Biochemist: The target is vomeronasal secretory protein 2 from muroid rodents, and the binder is a 66-residue miniprotein.

Target: MKSLLLTVTLSSLVATLQTYDDLPFISEEDKLSGVWFIKATVSQRREVEGETLVAFPIKFTCPEEGTLELRHTLASKGECINVGIRLQRTEEPGQYSAFWGHTLFYIYDLPVKDHYIIYCESHPFQKISQFGYLIGKYPEENQDTLEVFKEFIQHKGFLQEKIGVPEQRDRCIPIHDSAHQDHKC

Starting binder: KKKKASKELRRQRIAKRLRILLRIYRALQSSSSSSGSSSKAKRKKLAEIAMMIFFLIFEFQITEID

Backbone model:
Amino acid sequence: MKSLLLTVTLSSLVATLQTYDDLPFISEEDKLSGVWFIKATVSQRREVEGETLVAFPIKFTCPEEGTLELRHTLASKGECINVGIRLQRTEEPGQYSAFWGHTLFYIYDLPVKDHYIIYCESHPFQKISQFGYLIGKYPEENQDTLEVFKEFIQHKGFLQEKIGVPEQRDRCIPIHDSAHQDHKC
Amino acid sequence: KKKKASKELRRQRIAKRLRILLRIYRALQSSSSSSGSSSKAKRKKLAEIAMMIFFLIFEFQITEID
């Protein structure tokens, strides 16, 4: 009886020690302001194998208290198109709501400075889509952050083969035309 | 080989949808509005189109379209 109890307790402790340590949610939102490189991506439905993945820099701004704006860039026929969405901070830590609540964003701090993980869950038309971005302030690769990202997405239930490391584009940097002022987050 | 052709067809359909949505978005984004109520309706429509674009980007991770 005592040996079985110790075995069960030890197994639970080992599982806890071997489980992924939760990354903390972002604590300083104003550090998000600016342009970021997408260092890695993950999506359940993207087909990555044999396909060149391209990423353009994205931009975060804080147009008002409690609100982030994400501007994402697409290129079509050589033309740059910036698409913006507003993320409203919710009562849940690190959580932001977009598109009238159909999409939830979570922003995590990383142990490496100037890097974040953005995780998104979207429920349009009763279809669940999940994706993640590893973002960094500078174009240089950082293997440590990539390993953190791999562990994070594994905990979220993604297969490692769903991770893409995109070719960086240094053009079409998003230009947010705010009302001449950004507020501090 | 059949799986690769099917994936390419799906990518082409998504790219076509993105091109249409981006054209609408850009046209709406560049149009001028002189009144606050017209500007609010424009911002709402932009957000609706943006939602459709972001769902396709997020689901398929396509950001460069020929």
């Amino acid at each position: 009886m005592k040996s079985l109890l110790l075995t069960v307790t030890l197994s639970s402790l080992v599982a806890t020690l071997q489980t992924y340590d939760d990354l903390p949610f972002i604590s300083e939102e104003d550090k998000l302001s600016g342009v970021w490189f997408i260092k890695a991506t993950v999506s359940q439905r993207r087909e990555v194998e044999g396909e060149t993945l391209v990423a353009f820099p994205i931009k975060f701004t804080c147009p008002e208290e409690g609100t982030l704006e994400l501007r994402h860039t697409l290129a079509s026929k050589g033309e740059c198109i910036n698409v913006g969405i507003r993320l409203q901070r919710t009562e849940e830590p690190g959580q932001y709501s977009a598109f009238w609540g159909h999409t939830l964003f979570y922003i995590y701090d990383l142990p490496v400075k100037d890097h974040y993980i953005i995780y998104c869950e979207s429920h349009p038309f009763q279809k669940i889509s999940q994706f993640g971005y590893l973002i960094g302030k500078y174009p240089e690769e950082n293997q440590d952050t990539l390993e953190v990202f791999k562990e994070f997405i594994q905990h979220k239930g993604f297969l490692q083969e769903k991770i893409g490391v995109p070719e960086q584009r240094d053009r079409c940097i998003p230009i947010h035309d705010s009302a001449h002022q950004d507020h501090k987050c | 080989k059949k799986k690769k052709a099917s994936k390419e067809l799906r990518r082409q359909r998504i790219a076509k949808r993105l091109r249409i949505l981006l054209r609408i978005y850009r046209a709406l984004q560049s149009s001028s509005s002189s009144s606050g109520s017209s500007s609010k309706a424009k911002r709402k429509k932009l957000a609706e189109i943006a939602m459709m674009i972001f769902f396709l980007i997020f689901e398929f991770q396509i950001t460069e379209i020929d």

What is the site like?

Structural biologist: It is mostly strands bearing hydrophobic and aromatic side chains, bordered by loops with charged residues. The binder meets it with two helices and a tail. All structures and binding effects here come from structure prediction, so they are presumably sensible estimates, but none is a measurement.

Biochemist: What happens with binder Tyr25 to Asn and Ile65 to Asn?

Structural biologist: The pair is predicted to be strongly deleterious. Tyr25 lies against target Val83 and hydrogen-bonds to the Gly84 backbone, while Ile65 rests on target Ser76 and pairs with the neighbouring backbone. The candidate cannot be placed reliably, so lost hydrophobic contact is only a possible cause. The starting design remains the incumbent.

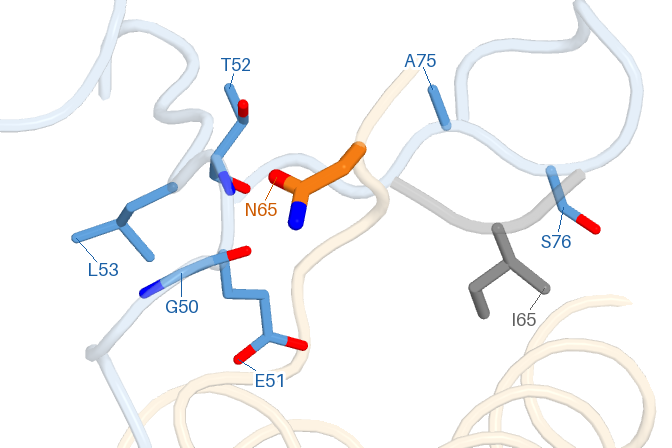
Ile65 to Asn, overlaid on the earlier pose near target Ala75 and Ser76, with the old side chain gray, the new orange and target residues blue. Here and below, any dashes link polar atoms that lie close in one sampled model; the text counts only contacts that most of the models share.

Biochemist: And Glu59 to Met with Glu64 to Gln?

Structural biologist: Again the prediction is strongly deleterious, with no dependable pose. In the incumbent, Glu59 forms a salt bridge with target Arg45, and Glu64 with target Arg169 and Arg171. Uncharged replacements presumably forfeit that attraction.

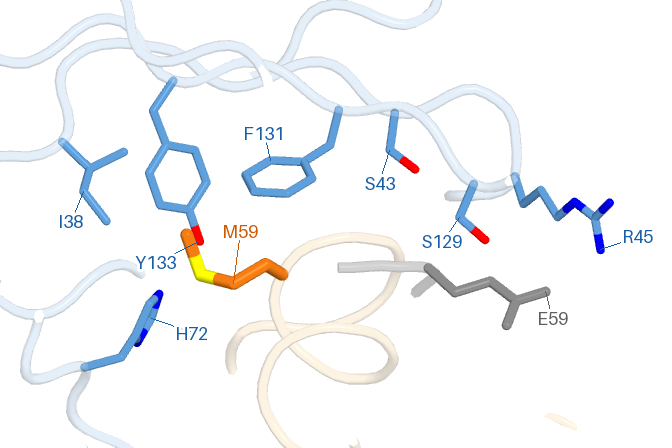
Glu59 to Met, overlaid on the earlier pose near target Ser43 and Arg45.

Biochemist: What about Arg26 to Lys, Ile53 to Leu and Phe58 to Ser?

Structural biologist: These are predicted to be beneficial, and all three enter the incumbent. Lys26 keeps the salt bridge to target Glu79, and Leu53 stays on target Val83 while leaving Leu74. Ser58 still touches target Phe131 and gains a hydrogen bond to His72. Target Phe105, formerly against Phe58, now meets binder Phe54. The small serine may let neighbouring rings settle in, though its contribution isn't isolated.

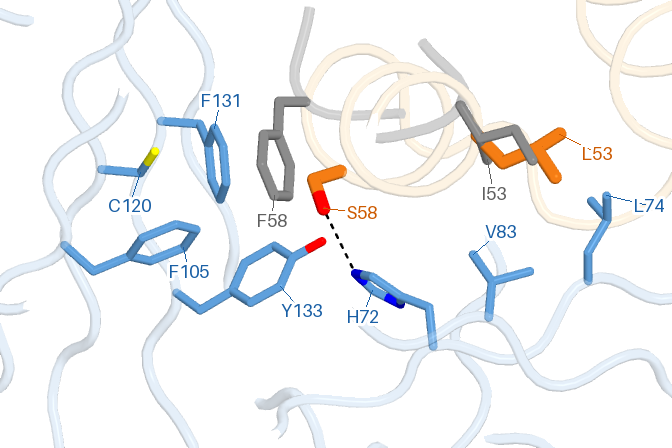
Phe58 to Ser and Ile53 to Leu, with target His72, Val83 and Phe131.

Biochemist: From there, Phe54 to Tyr and Thr63 to Ser?

Structural biologist: That candidate is predicted to be deleterious. Tyr54 retains the contacts with target Leu70, His72, Ile85 and Phe105 and adds Phe131, while Ser63 preserves threonine's interactions. Burying a hydroxyl in such greasy surroundings may be costly.

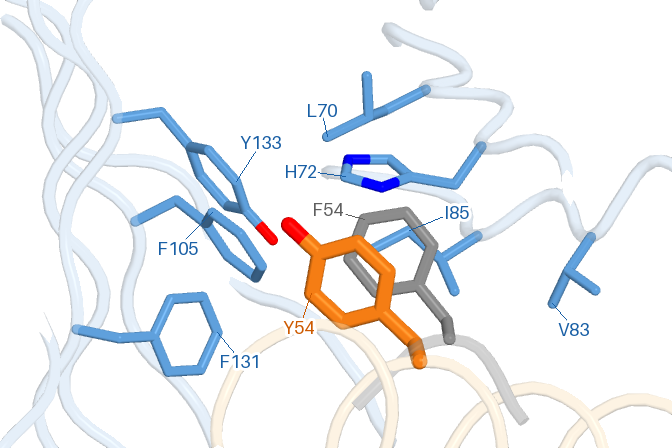
Phe54 to Tyr among target Leu70, His72, Ile85 and Phe105.

Biochemist: How do Lys26 to Arg and Phe55 to Tyr fare?

Structural biologist: They are predicted to be deleterious. Arg26 still pairs with target Glu79, but Tyr55 abandons target Thr103, Phe105, Cys120 and Phe131 for Ser129, and binder Phe54 loses target Leu70 and His72. The hydroxyl seems to unsettle both rings.

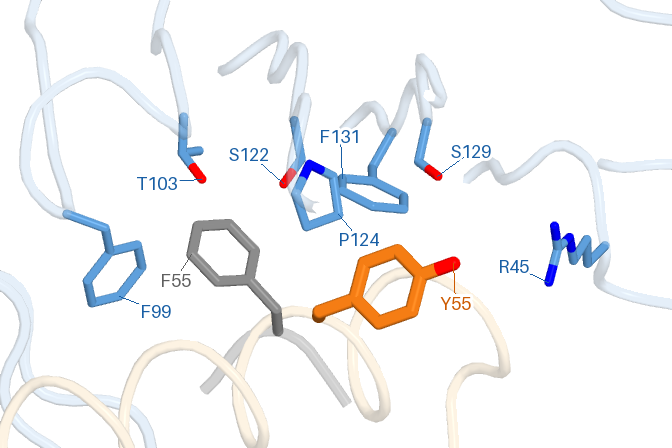
Phe55 to Tyr, with target Thr103, Ser129 and Phe131.

Biochemist: What of Lys7 to Tyr, Met51 to Tyr and Glu64 to Asp?

Structural biologist: The predicted effect is neutral, so the incumbent stays. Position 7 moves from target Glu47 to Glu51. Tyr51 keeps methionine's partners, target Ile85 and Phe99, adding Ala98, Trp100 and hydrogen bonds to the backbone, but Asp64 loses the salt bridge to target Arg171. Gains and losses may cancel.

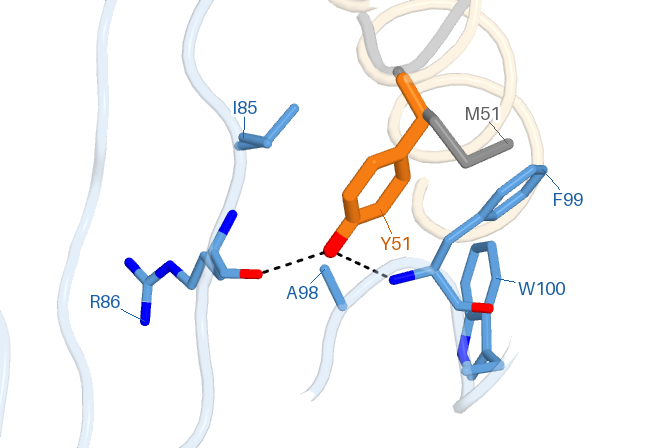
Met51 to Tyr beside target Ile85, Phe99 and Trp100.

Biochemist: And Tyr25 to Lys, Glu59 to Asp and Glu64 to Lys?

Structural biologist: This set is predicted to be strongly deleterious, leaving the binder's placement uncertain. Tyr25 only grazes target Asn82 in the incumbent, so the acids are likelier causes. Aspartate may fall short of target Arg45, and lysine would bring positive charge toward target Arg171.

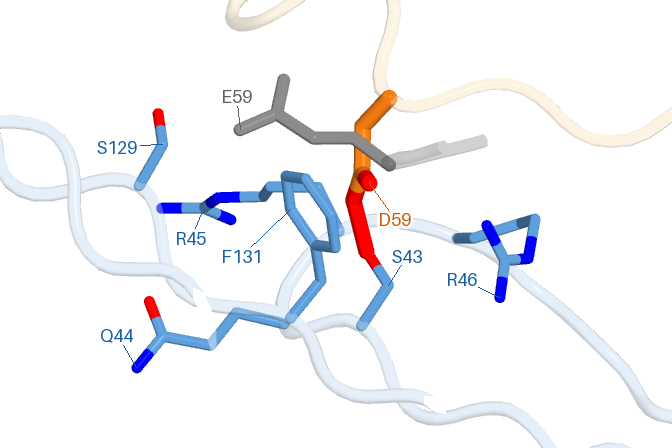
Glu59 to Asp, with target Ser43, Arg45 and Ser129.

Biochemist: How about Lys7 to Arg with Ile65 to Val?

Structural biologist: Together they are predicted to be neutral, and neither is kept. Arg7 stays against target Glu47 and adds a salt bridge to Glu49, perhaps too exposed to matter. Val65 loses target Ser76 but preserves contact with Leu74 and backbone pairing with Ala75.

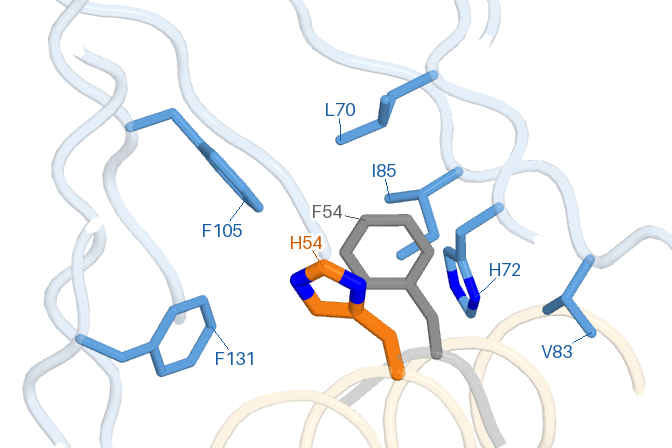
Phe54 to His, with target Leu70, His72, Ile85 and Phe105.

Biochemist: And a separate candidate, with Tyr25 to Phe and Phe54 to His?

Structural biologist: That one, which precedes the Arg7 candidate and shares its incumbent, is predicted to be deleterious. Either ring at 25 merely brushes target Asn82. His54 trades target Leu70 for Phe131, and a smaller, more polar ring probably suits this pocket less well.

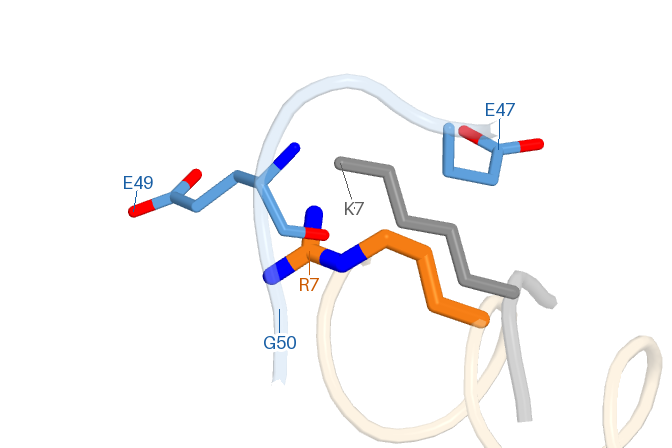
Lys7 to Arg near target Glu47 and Glu49.

Biochemist: What do Met51 to Trp, Ser58 to Trp and Glu64 to Phe do?

Structural biologist: They are predicted to be strongly deleterious. Trp51 spreads onto target Leu87, Thr103 and Phe105, and Trp58 reaches target Leu70, Ile118 and Tyr133. However, the hydrogen bond to target His72 and the salt bridge to Arg171 disappear. Extra bulk apparently cannot compensate.

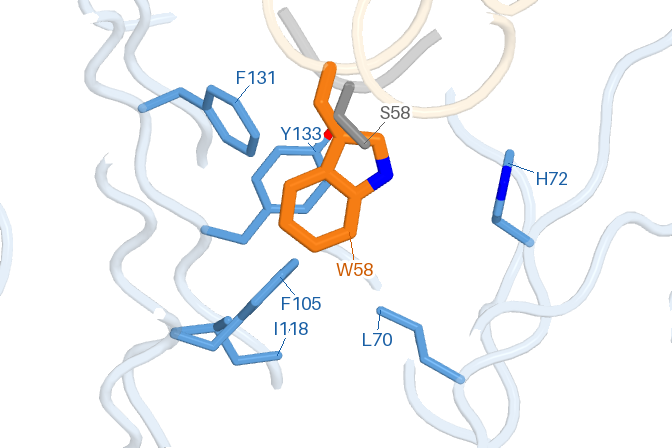
Ser58 to Trp among target Leu70, His72, Ile118 and Tyr133.

Biochemist: And Ser58 to Arg, Glu59 to Asp and Glu64 to Pro?

Structural biologist: The prediction is strongly deleterious, and the binder shifts. Arg58 hydrogen-bonds to target Ser122 instead of His72. Asp59 touches target Arg45 without the former salt bridge, and Pro64 cannot pair with target Arg171. Any of these could contribute.

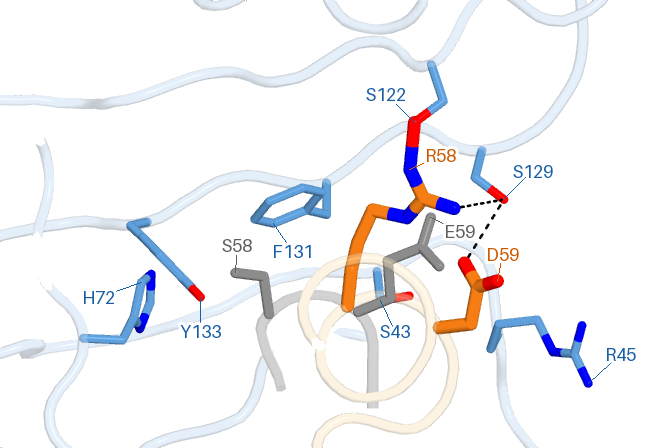
Glu59 to Asp and Ser58 to Arg, with target Arg45, His72 and Ser122.

Biochemist: What about Arg23 to Asp and Thr63 to Ile?

Structural biologist: This candidate is predicted to be beneficial and becomes the incumbent. Ile63 gives up threonine's hydrogen bond to the target Val54 backbone, but nestles against Val54, Ala55 and Phe56 while keeping backbone pairing with Ala75. Better hydrophobic coverage is a plausible reason. Position 23 has no lasting target contact either way, though its charge reversal could act indirectly.

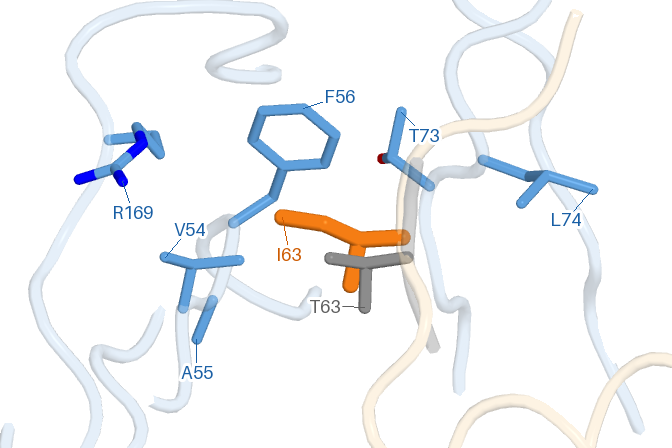
Thr63 to Ile beside target Val54, Ala55 and Phe56.

Biochemist: How do Lys3 to His, Phe60 to Ala and Ile65 to His compare?

Structural biologist: They are predicted to be strongly deleterious. Position 3 has no steady partner before or after. Ala60 loses the ring's contact with target Arg45 and Arg46, and His65 lets go of target Ala75 and Ser76, probably loosening both the helix end and the tail.

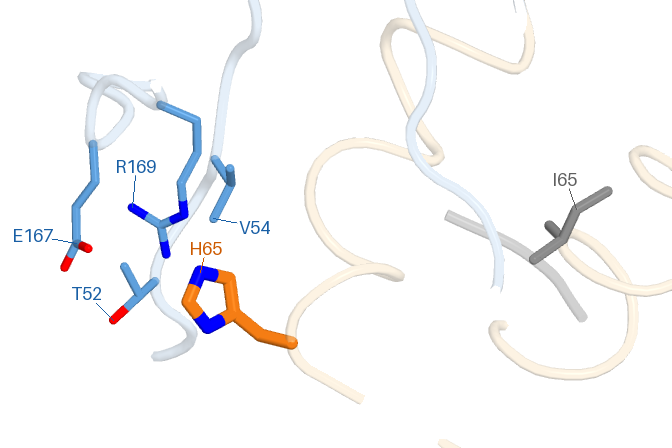
Ile65 to His, with the old binder overlaid on the new pose near target Thr52, Val54 and Arg169.

Biochemist: And Gln12 to Glu with Glu64 to Asp?

Structural biologist: These substitutions are predicted to be deleterious. Position 12 has no steady partner, and Asp64 retains target Ala75 and the Arg171 salt bridge, so the local contacts don't explain it. Elsewhere, binder Arg19 loses a hydrogen bond to target Ser76.

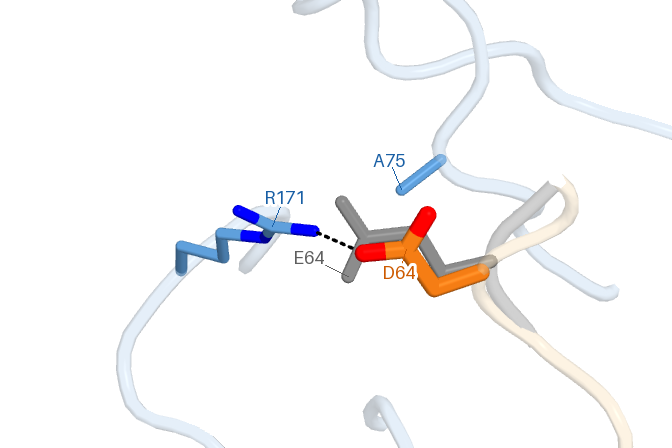
Glu64 to Asp, with target Ala75 and Arg171.

Biochemist: What happens with Arg19 to Phe and Glu64 to Gln?

Structural biologist: The pair is predicted to be strongly deleterious. Phe19 cannot keep the hydrogen bond to target Ser76, and Gln64 loses the salt bridge to target Arg171. The binder moves, and its Ser58 no longer bonds to target His72, suggesting that these outer polar contacts help position it.

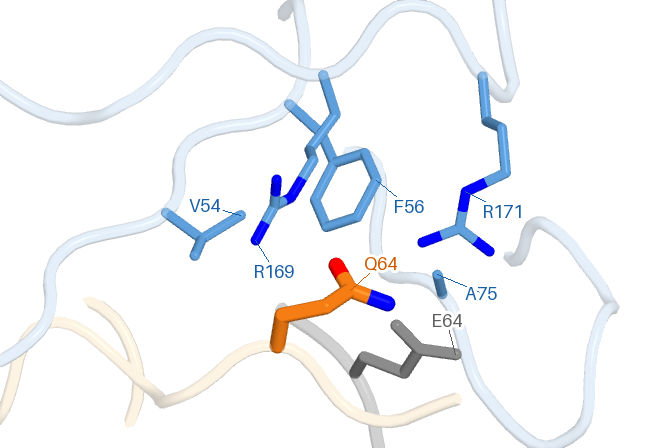
Glu64 to Gln near target Phe56, Ala75 and Arg171.

Biochemist: Which design is best overall?

Structural biologist: The one carrying Arg23 to Asp, Arg26 to Lys, Ile53 to Leu, Phe58 to Ser and Thr63 to Ile, together predicted to be strongly beneficial relative to the start.

Its sequence: KKKKASKELRRQRIAKRLRILLDIYKALQSSSSSSGSSSKAKRKKLAEIAMMLFFLISEFQIIEID

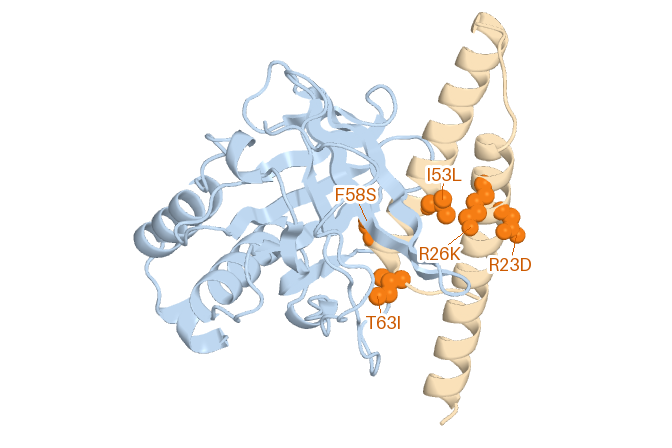
The final complex, with the target pale blue, the binder pale orange and side chains that differ from the start as orange spheres.

Biochemist: So what does this target want?

Structural biologist: Substitutions always came in groups, so individual preferences are inferred. The predictions favor phenylalanines at binder positions 54 and 55 against the hydrophobic strands, with a small hydrogen-bonding residue at 58 facing target His72. They favor glutamates at 59 and 64 for target Arg45 and Arg171, a ring at 60, and branched hydrophobic residues at 63 and 65, where the tail pairs with target Ala75. Binder positions 7 and 51 look more tolerant. Avoid more polar rings at 54 and 55, bulk at 58, polar residues at 65 and, above all, removing or reversing the negative charges that face the target's arginines.